# Mutating a minibinder against 7,8-dihydroneopterin aldolase

The target was bacterial 7,8-dihydroneopterin aldolase.

Target sequence: MDSFDRIDIEDLHLRCVIGIHDWERKITQDVIVGVTLFADLRAAGASDDIADTVDYKTTTKAIIKMVESSSFQLVEALAEEVATLCLENSRVMRCRIAVQKPGALRFARTVGVTIERSRPA

Starting binder: SDLFYLKHYYRMLEGLRRLLVNREGDQVEIYDAFVHHFEMFRETYRRIMRNAGLYSGRDLRLARYMGREALRLQREARRAFEEAMRAAQ

Co-folded model of the target and the binder:
Amino acid sequence: MDSFDRIDIEDLHLRCVIGIHDWERKITQDVIVGVTLFADLRAAGASDDIADTVDYKTTTKAIIKMVESSSFQLVEALAEEVATLCLENSRVMRCRIAVQKPGALRFARTVGVTIERSRPA
Amino acid sequence: SDLFYLKHYYRMLEGLRRLLVNREGDQVEIYDAFVHHFEMFRETYRRIMRNAGLYSGRDLRLARYMGREALRLQREARRAFEEAMRAAQ
């Protein structure tokens, strides 16, 4: 496994249409999205030059815009689209995406998926 | 936090009540979902009140407001569901 530095974007509290039940197609629900971007941060750290940075702000804005307008049935599909947006930045070599759906299961506070996706070698 | 989950469950109650009142979708499935989220709301509310010292006065006032409103939503949802079941006979 490649050893990369990381940028953590924790617990984005967003709302969207999500789920397979008929009623879920008709209301918005809270989702919690966590993102870890794996990248080499050494150049930016050495230069203090914005040209060397991983622009996580642009990535975050794209994620928010996509999620809030989305209507996926499966949390897996939402997570895949978030990962796709993360990897659009060529400096992001790998990402970890967590999507949680609060209260979706009886007796569980939350349920969700965590995926990891890498840029091809 | 428990306050986030309380707000989450409250918003679910509002949405599900609206579907019941408007007779949109499968009313039995929607009412079952409403009952589930109301149970979760109540449990979360109890946890917040047991730990009231961890919350600001403003947050506790919001929680108490949602508690009163959730009871109103429950009555409205039950009435709407019962009316829908009678109309379906």

Every structure and outcome described here was predicted by computer, and none was measured in a laboratory.

## The surface around target W23 and R106

The first mutant was L19K/D26L. Binder L19, in helix 1, lay against target W23, K26 and I27, while binder D26, in a loop, had no lasting contact. Owing to these mutations, the predicted complex weakened greatly, and the starting design remained the current lead. The mutant could not be placed reliably on the target, so its contacts were unknown. Putting a charge against a largely nonpolar patch was a plausible cause, although D26L may have contributed.

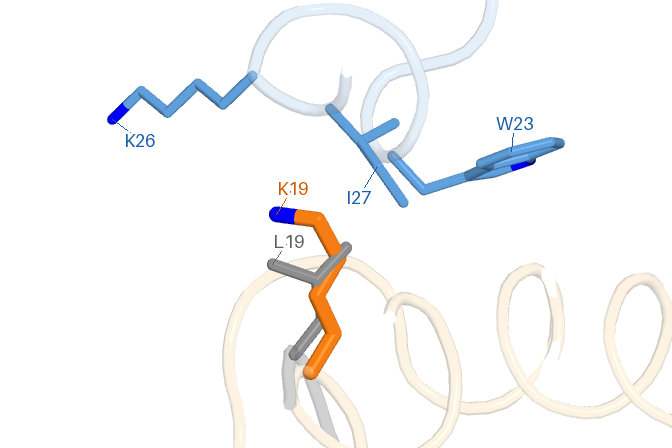
L19K is shown with the old side chain in gray, the new one in orange, and target W23, K26 and I27 in blue. Each close-up shows one of several predicted models, with close polar atoms joined by dashes; a bond that most other predictions lack is treated as absent in the text.

H37S/Q74R changed a helix 2 histidine that grazed target W23 and G103, and a helix 3 glutamine with no steady partner. The mutant was predicted to perform much like the current lead and was not kept. Neither new residue engaged the target, suggesting that these positions contributed little.

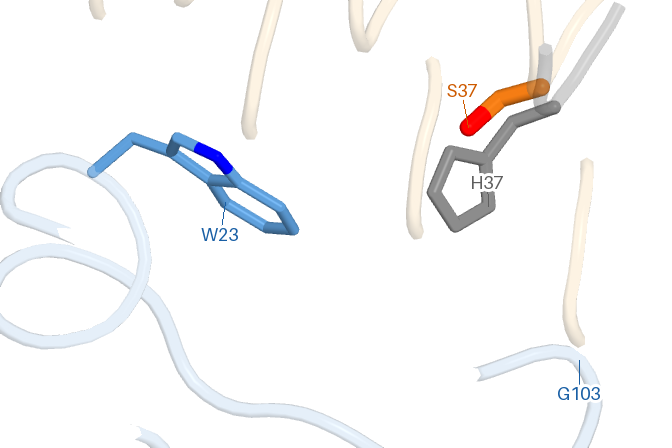
H37S is shown beside target W23 and G103.

R11L/M12F altered helix 1. Binder R11 had formed a salt bridge with target D30, close to the like charge of target R15, and binder M12 had touched target W23, I27 and Q29. Where these mutations were made, predicted affinity slipped. F12 kept the methionine's partners, L11 rested on target R15, and binder H37 met target W23. Losing the salt bridge probably outweighed any relief from repulsion, though the bulkier F12 could also have mattered.

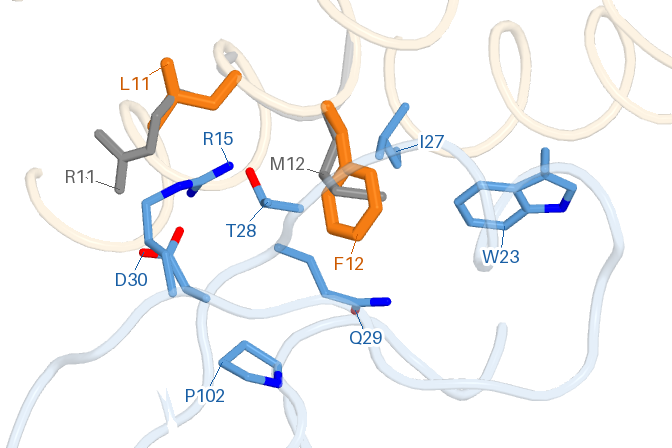
M12F and R11L are shown with target residues including R15, W23, I27, Q29 and D30.

In I30L/E39D, the original isoleucine had brushed target W23, and the glutamate had formed a salt bridge with target R106. The modelled complex held about as well as before, and the lead was unchanged. Binder L30 and H37 settled against target W23, and binder E24 gained a backbone hydrogen bond to target K26, but the shorter D39 scarcely reached target R106. Gains and losses may have cancelled.

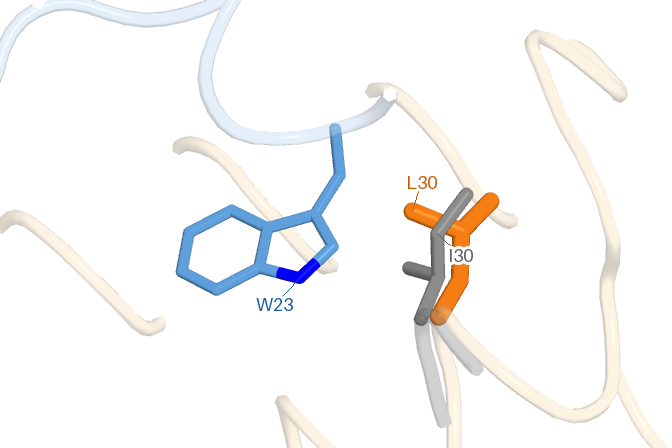
I30L is shown next to target W23.

A33V/H36W enlarged two helix 2 residues. Binder A33 had contacted target W23, while binder H36 had leaned on target R106 and hydrogen-bonded to the backbone of target G103. This mutant was predicted to outperform the current lead, and both mutations were carried forward. V33 stayed on target W23, and W36 lay across target L105 and R106. The added nonpolar surface apparently repaid the loss of the hydrogen bond and of binder M12's contact with target Q29, but neither mutation was tested alone.

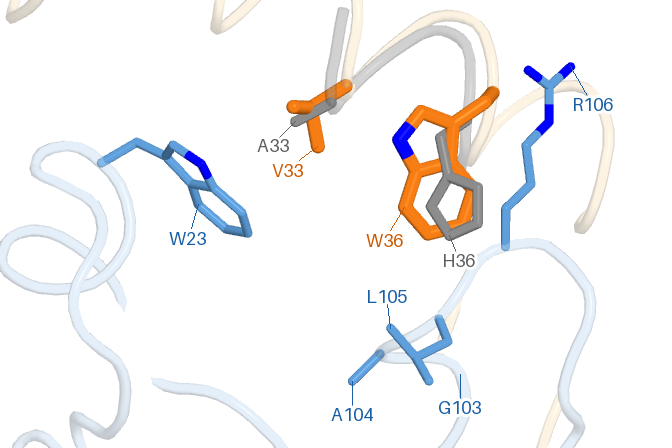
H36W and A33V are shown with target W23 and the G103 to R106 loop.

## The target's K26 region and H13 strand

L19E/E24W replaced the leucine that touched target W23, K26 and I27, along with a loop glutamate resting on target K26. With this pair, expected affinity fell. E19 retained only target W23, and W24 stayed on target K26. Binder F4 gained contact with target D30, but binder R18 lost its hydrogen bond to the target K26 backbone. Position 19 seemed ill suited to either charge.

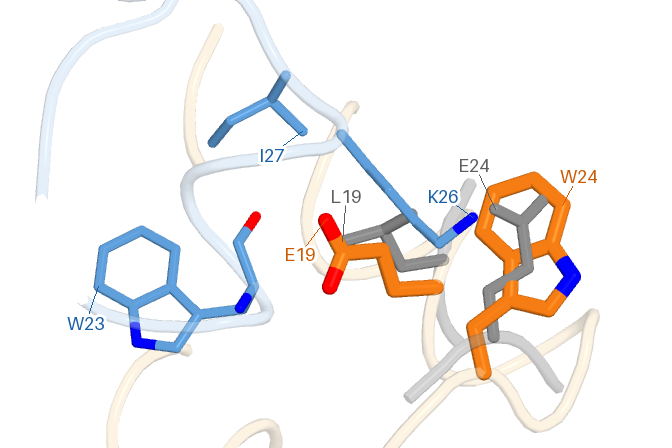
L19E and E24W are shown with target W23, K26 and I27.

Next came F4R/Y9H. Binder F4 had nestled against target H13, I32 and P102, whereas binder Y9 had only skimmed target G103. Owing to the two mutations, the computed complex weakened sharply. R4 touched and hydrogen-bonded to target H13 but left I32 and P102, and H9 made no stable contact. A polar bond was probably poor compensation for uncovering those hydrophobic target residues.

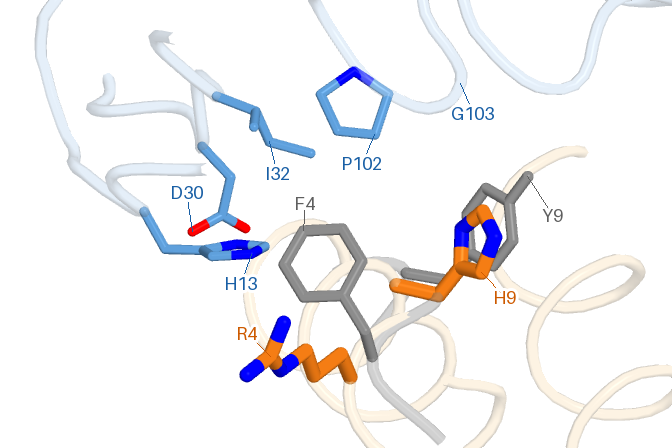
F4R and Y9H are shown with target H13, D30, I32, P102 and G103.

L19Y/G25A exchanged the leucine on target W23, K26 and I27, and a loop glycine in faint contact with target D22 and K26. The mutant was predicted to fall far short of the current lead. Y19 kept target K26 and I27 but lost W23; it hydrogen-bonded to the K26 backbone, while binder R18 ceased to. A25 had no steady partner. The ring may have fitted poorly in leucine's place, or alanine may have restricted the loop.

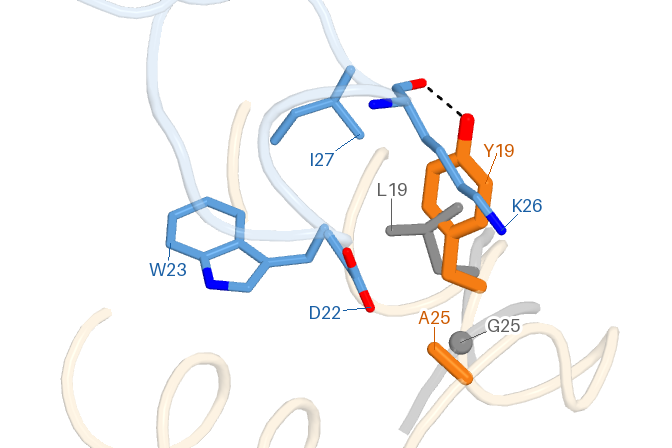
L19Y and G25A are shown with target D22, W23, K26 and I27.

## The strands bearing target D30 and P102

H8Y/M12P removed a histidine that touched target P102 and hydrogen-bonded to its backbone and to target D30, plus the methionine on target W23 and I27. Where both were replaced, predicted affinity dropped steeply. Y8 lay on target D30, I32 and P102 and bonded instead to target H13, while P12 hardly reached target I27. Binder W36 picked up target A104, but binder F4 lost target I32 and P102, and binder D2 lost its salt bridge to target R109. Tyrosine may have crowded out F4, and proline probably distorted helix 1.

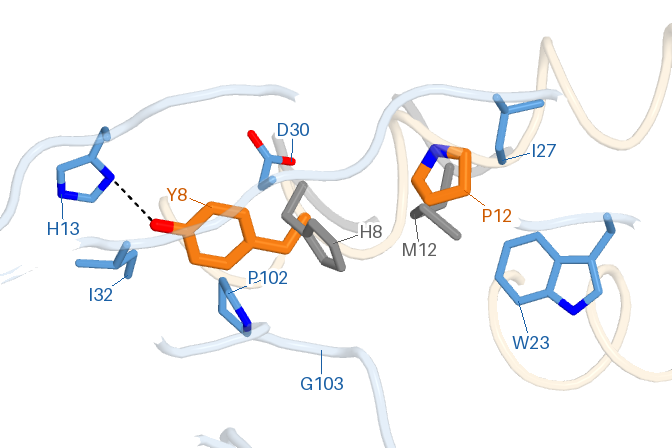
H8Y and M12P are shown with target residues including H13, I27, D30, I32 and P102.

F4L/E24K changed the phenylalanine on target H13, I32 and P102, and the glutamate on target K26. As a result, the modelled complex weakened. L4 reached only target H13, K24 kept little contact with target K26, and binder R18 lost its bond to that residue's backbone. Leucine seemed unable to span the ring's site, and repulsion between the lysines may have added to the cost.

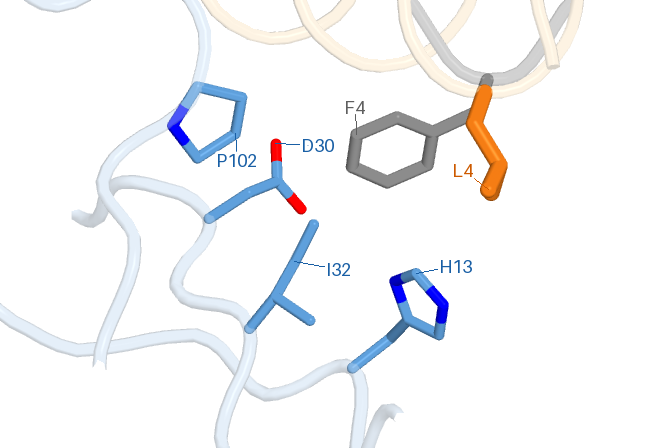
F4L is shown with target H13, D30, I32 and P102.

H8D/E29N replaced the histidine bonded to target D30 and P102, and a glutamate lying on target W23. The mutant was predicted to underperform the current lead by a wide margin. The binder shifted, with D8 forming a salt bridge to target R15 and N29 just grazing target W23, G103 and A104. Binder M12 regained target Q29, but binder F4 left target I32 and P102, and binder D2 parted from target R109. Like tyrosine, aspartate did not reproduce histidine's hydrogen bonds, which probably helped to position helix 1.

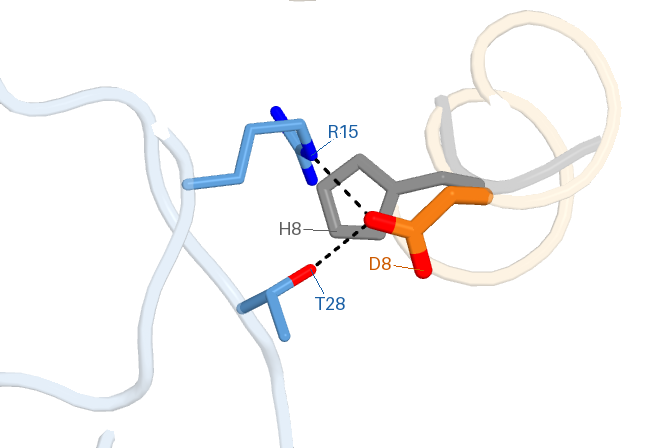
H8D is shown near target R15 and T28, with the old binder superimposed on the new pose.

## The edges of target W23

In R11N/L16I, the arginine had touched target R15 and paired with target D30, and the leucine had rested on target W23. With these mutations, computed affinity declined. N11 kept target R15 without the salt bridge, and I16 only brushed target W23 and I27. Binder M12 gained target Q29, but binder E29 and I30 came off target W23, and binder R18 lost its hydrogen bond. Both the missing charge pair and looser packing around the tryptophan were likely costs.

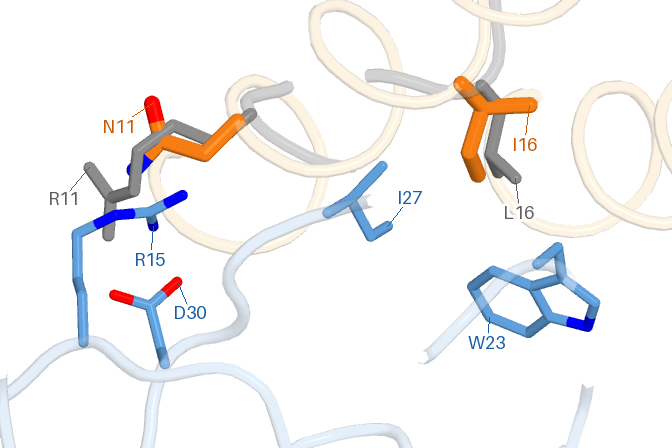
R11N and L16I are shown with target R15, W23, I27 and D30.

Y9L/E29D shortened the tyrosine that skimmed target G103 and the glutamate on target W23. Owing to this pair, the predicted complex weakened. Neither new residue held a contact, and binder Y5 lost both target P102 and its hydrogen bond to the target R109 backbone. As with asparagine, aspartate at position 29 may have been too short to lie along the tryptophan, although Y9L could also have unsettled binder Y5.

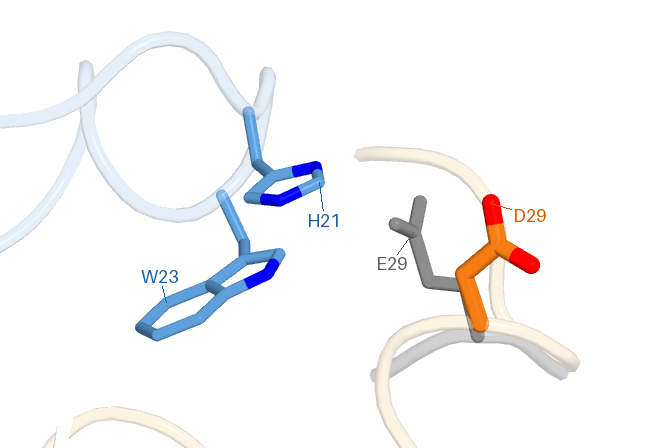
E29D is shown with target H21 and W23.

G25S/I30V altered the loop glycine that lightly touched target D22 and K26, and the isoleucine that lay against target W23. The mutant was predicted to outperform the current lead and took its place. S25 hydrogen-bonded to target D22 and K26 and contacted W23, whereas V30 largely withdrew from that tryptophan. The serine's new bonds offered a likely explanation, but the effects of the two mutations were not separated.

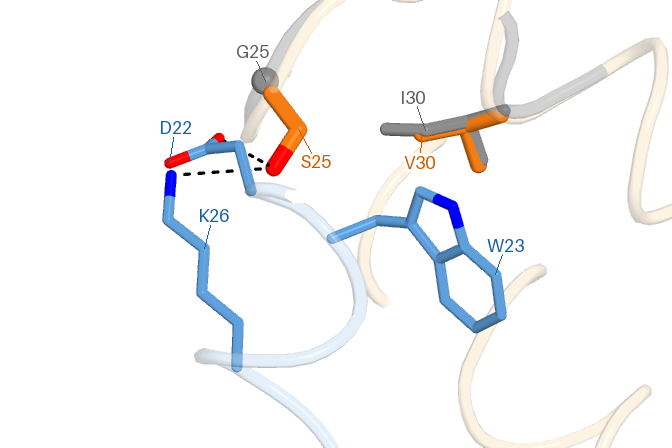
G25S and I30V are shown with target D22, W23 and K26.

## The target's G103 to R109 loop and W23 helix

V33A/W36H restored two starting residues, removing the valine on target W23 and the tryptophan on target L105 and R106. Where this reversal was made, predicted affinity slipped. A33 still met target W23, but H36 merely grazed target G103. Binder Y9 moved onto target G103, and binder Y5 lost its bond to target R109. The result supported the inference that the larger pair supplied useful packing.

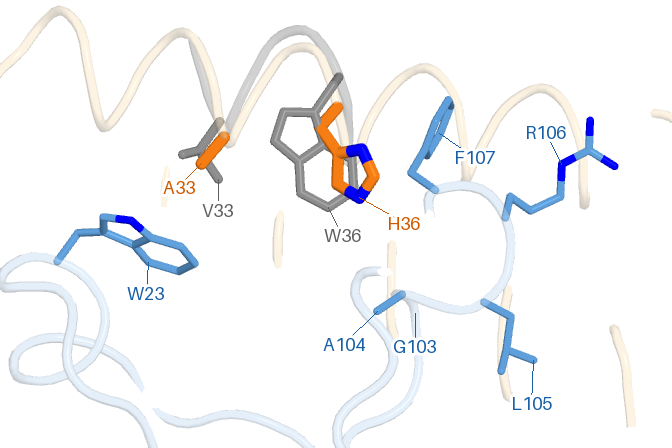
W36H and V33A are shown with target W23 and the G103 to F107 segment.

L16G/R18Y replaced the leucine on target W23 and the arginine bonded to the target K26 backbone. Owing to these mutations, the modelled complex weakened. Neither new residue engaged the target. Binder E24 gained a salt bridge to target K26, but binder M12 lost target I27, and binder Y5 lost its bond to target R109. Besides removing a hydrophobic contact, glycine may have loosened the helix.

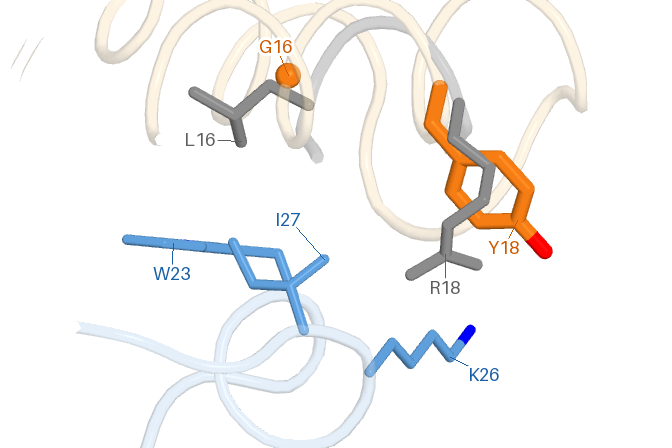
R18Y and L16G are shown with target W23, K26 and I27.

In Y5W/M40V, the tyrosine had lain against target P102 and R109 and bonded to the R109 backbone, while the methionine had just reached target R106. The mutant was predicted to underperform the current lead. W5 preserved the packing without the hydrogen bond, and V40 had no lasting contact. The tyrosine hydroxyl probably mattered, though valine's poor helix-forming tendency could have contributed.

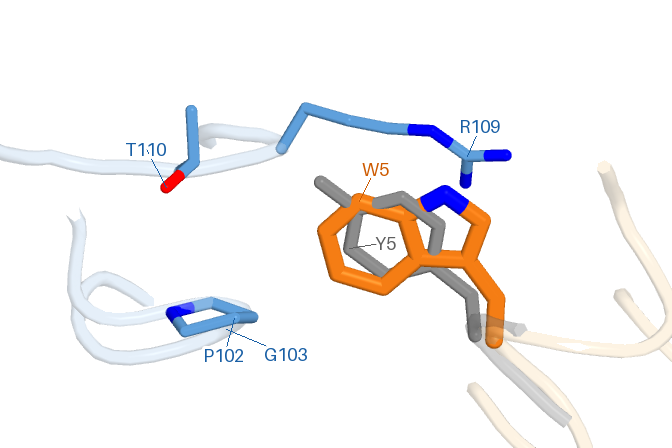
Y5W is shown with target P102, G103, R109 and T110.

## The interface as a whole

The best design carried G25S/I30V/A33V/H36W. It was predicted to be far better than the starting binder, and its interface was modelled with confidence.

Final binder: SDLFYLKHYYRMLEGLRRLLVNRESDQVEVYDVFVWHFEMFRETYRRIMRNAGLYSGRDLRLARYMGREALRLQREARRAFEEAMRAAQ

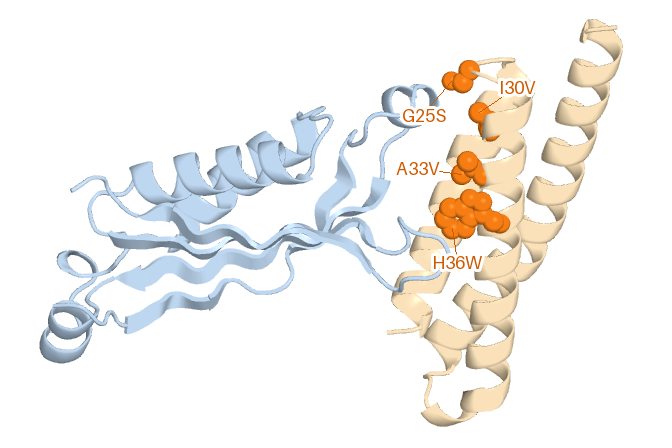
The final complex is shown with the target in pale blue, the binder in pale orange, and side chains that differ from the start as orange spheres.

The predictions favored a binder that surrounded target W23 with mostly nonpolar contacts, from binder M12, L16, L19 and V33 and the long side chain of E29. On the target's strands, they favored an aromatic ring at binder position 4 spanning target H13, I32 and P102, a histidine at 8 bonding to target D30 and the P102 backbone, and an arginine at 11 pairing with target D30. Toward the edges, the preferred designs had a tyrosine at 5 for the target R109 backbone, an arginine at 18 for the target K26 backbone, a small hydroxyl-bearing residue at 25 for target D22 and K26, and a large aromatic at 36 for target L105 and R106.

The predictions disfavored a charge or bulky ring at binder position 19, proline or glycine within helix 1, shorter side chains at 29, and replacements that gave up the polar bonds at 5, 8 and 11. Because mutations were always made in pairs, each of these single-position preferences remained an inference.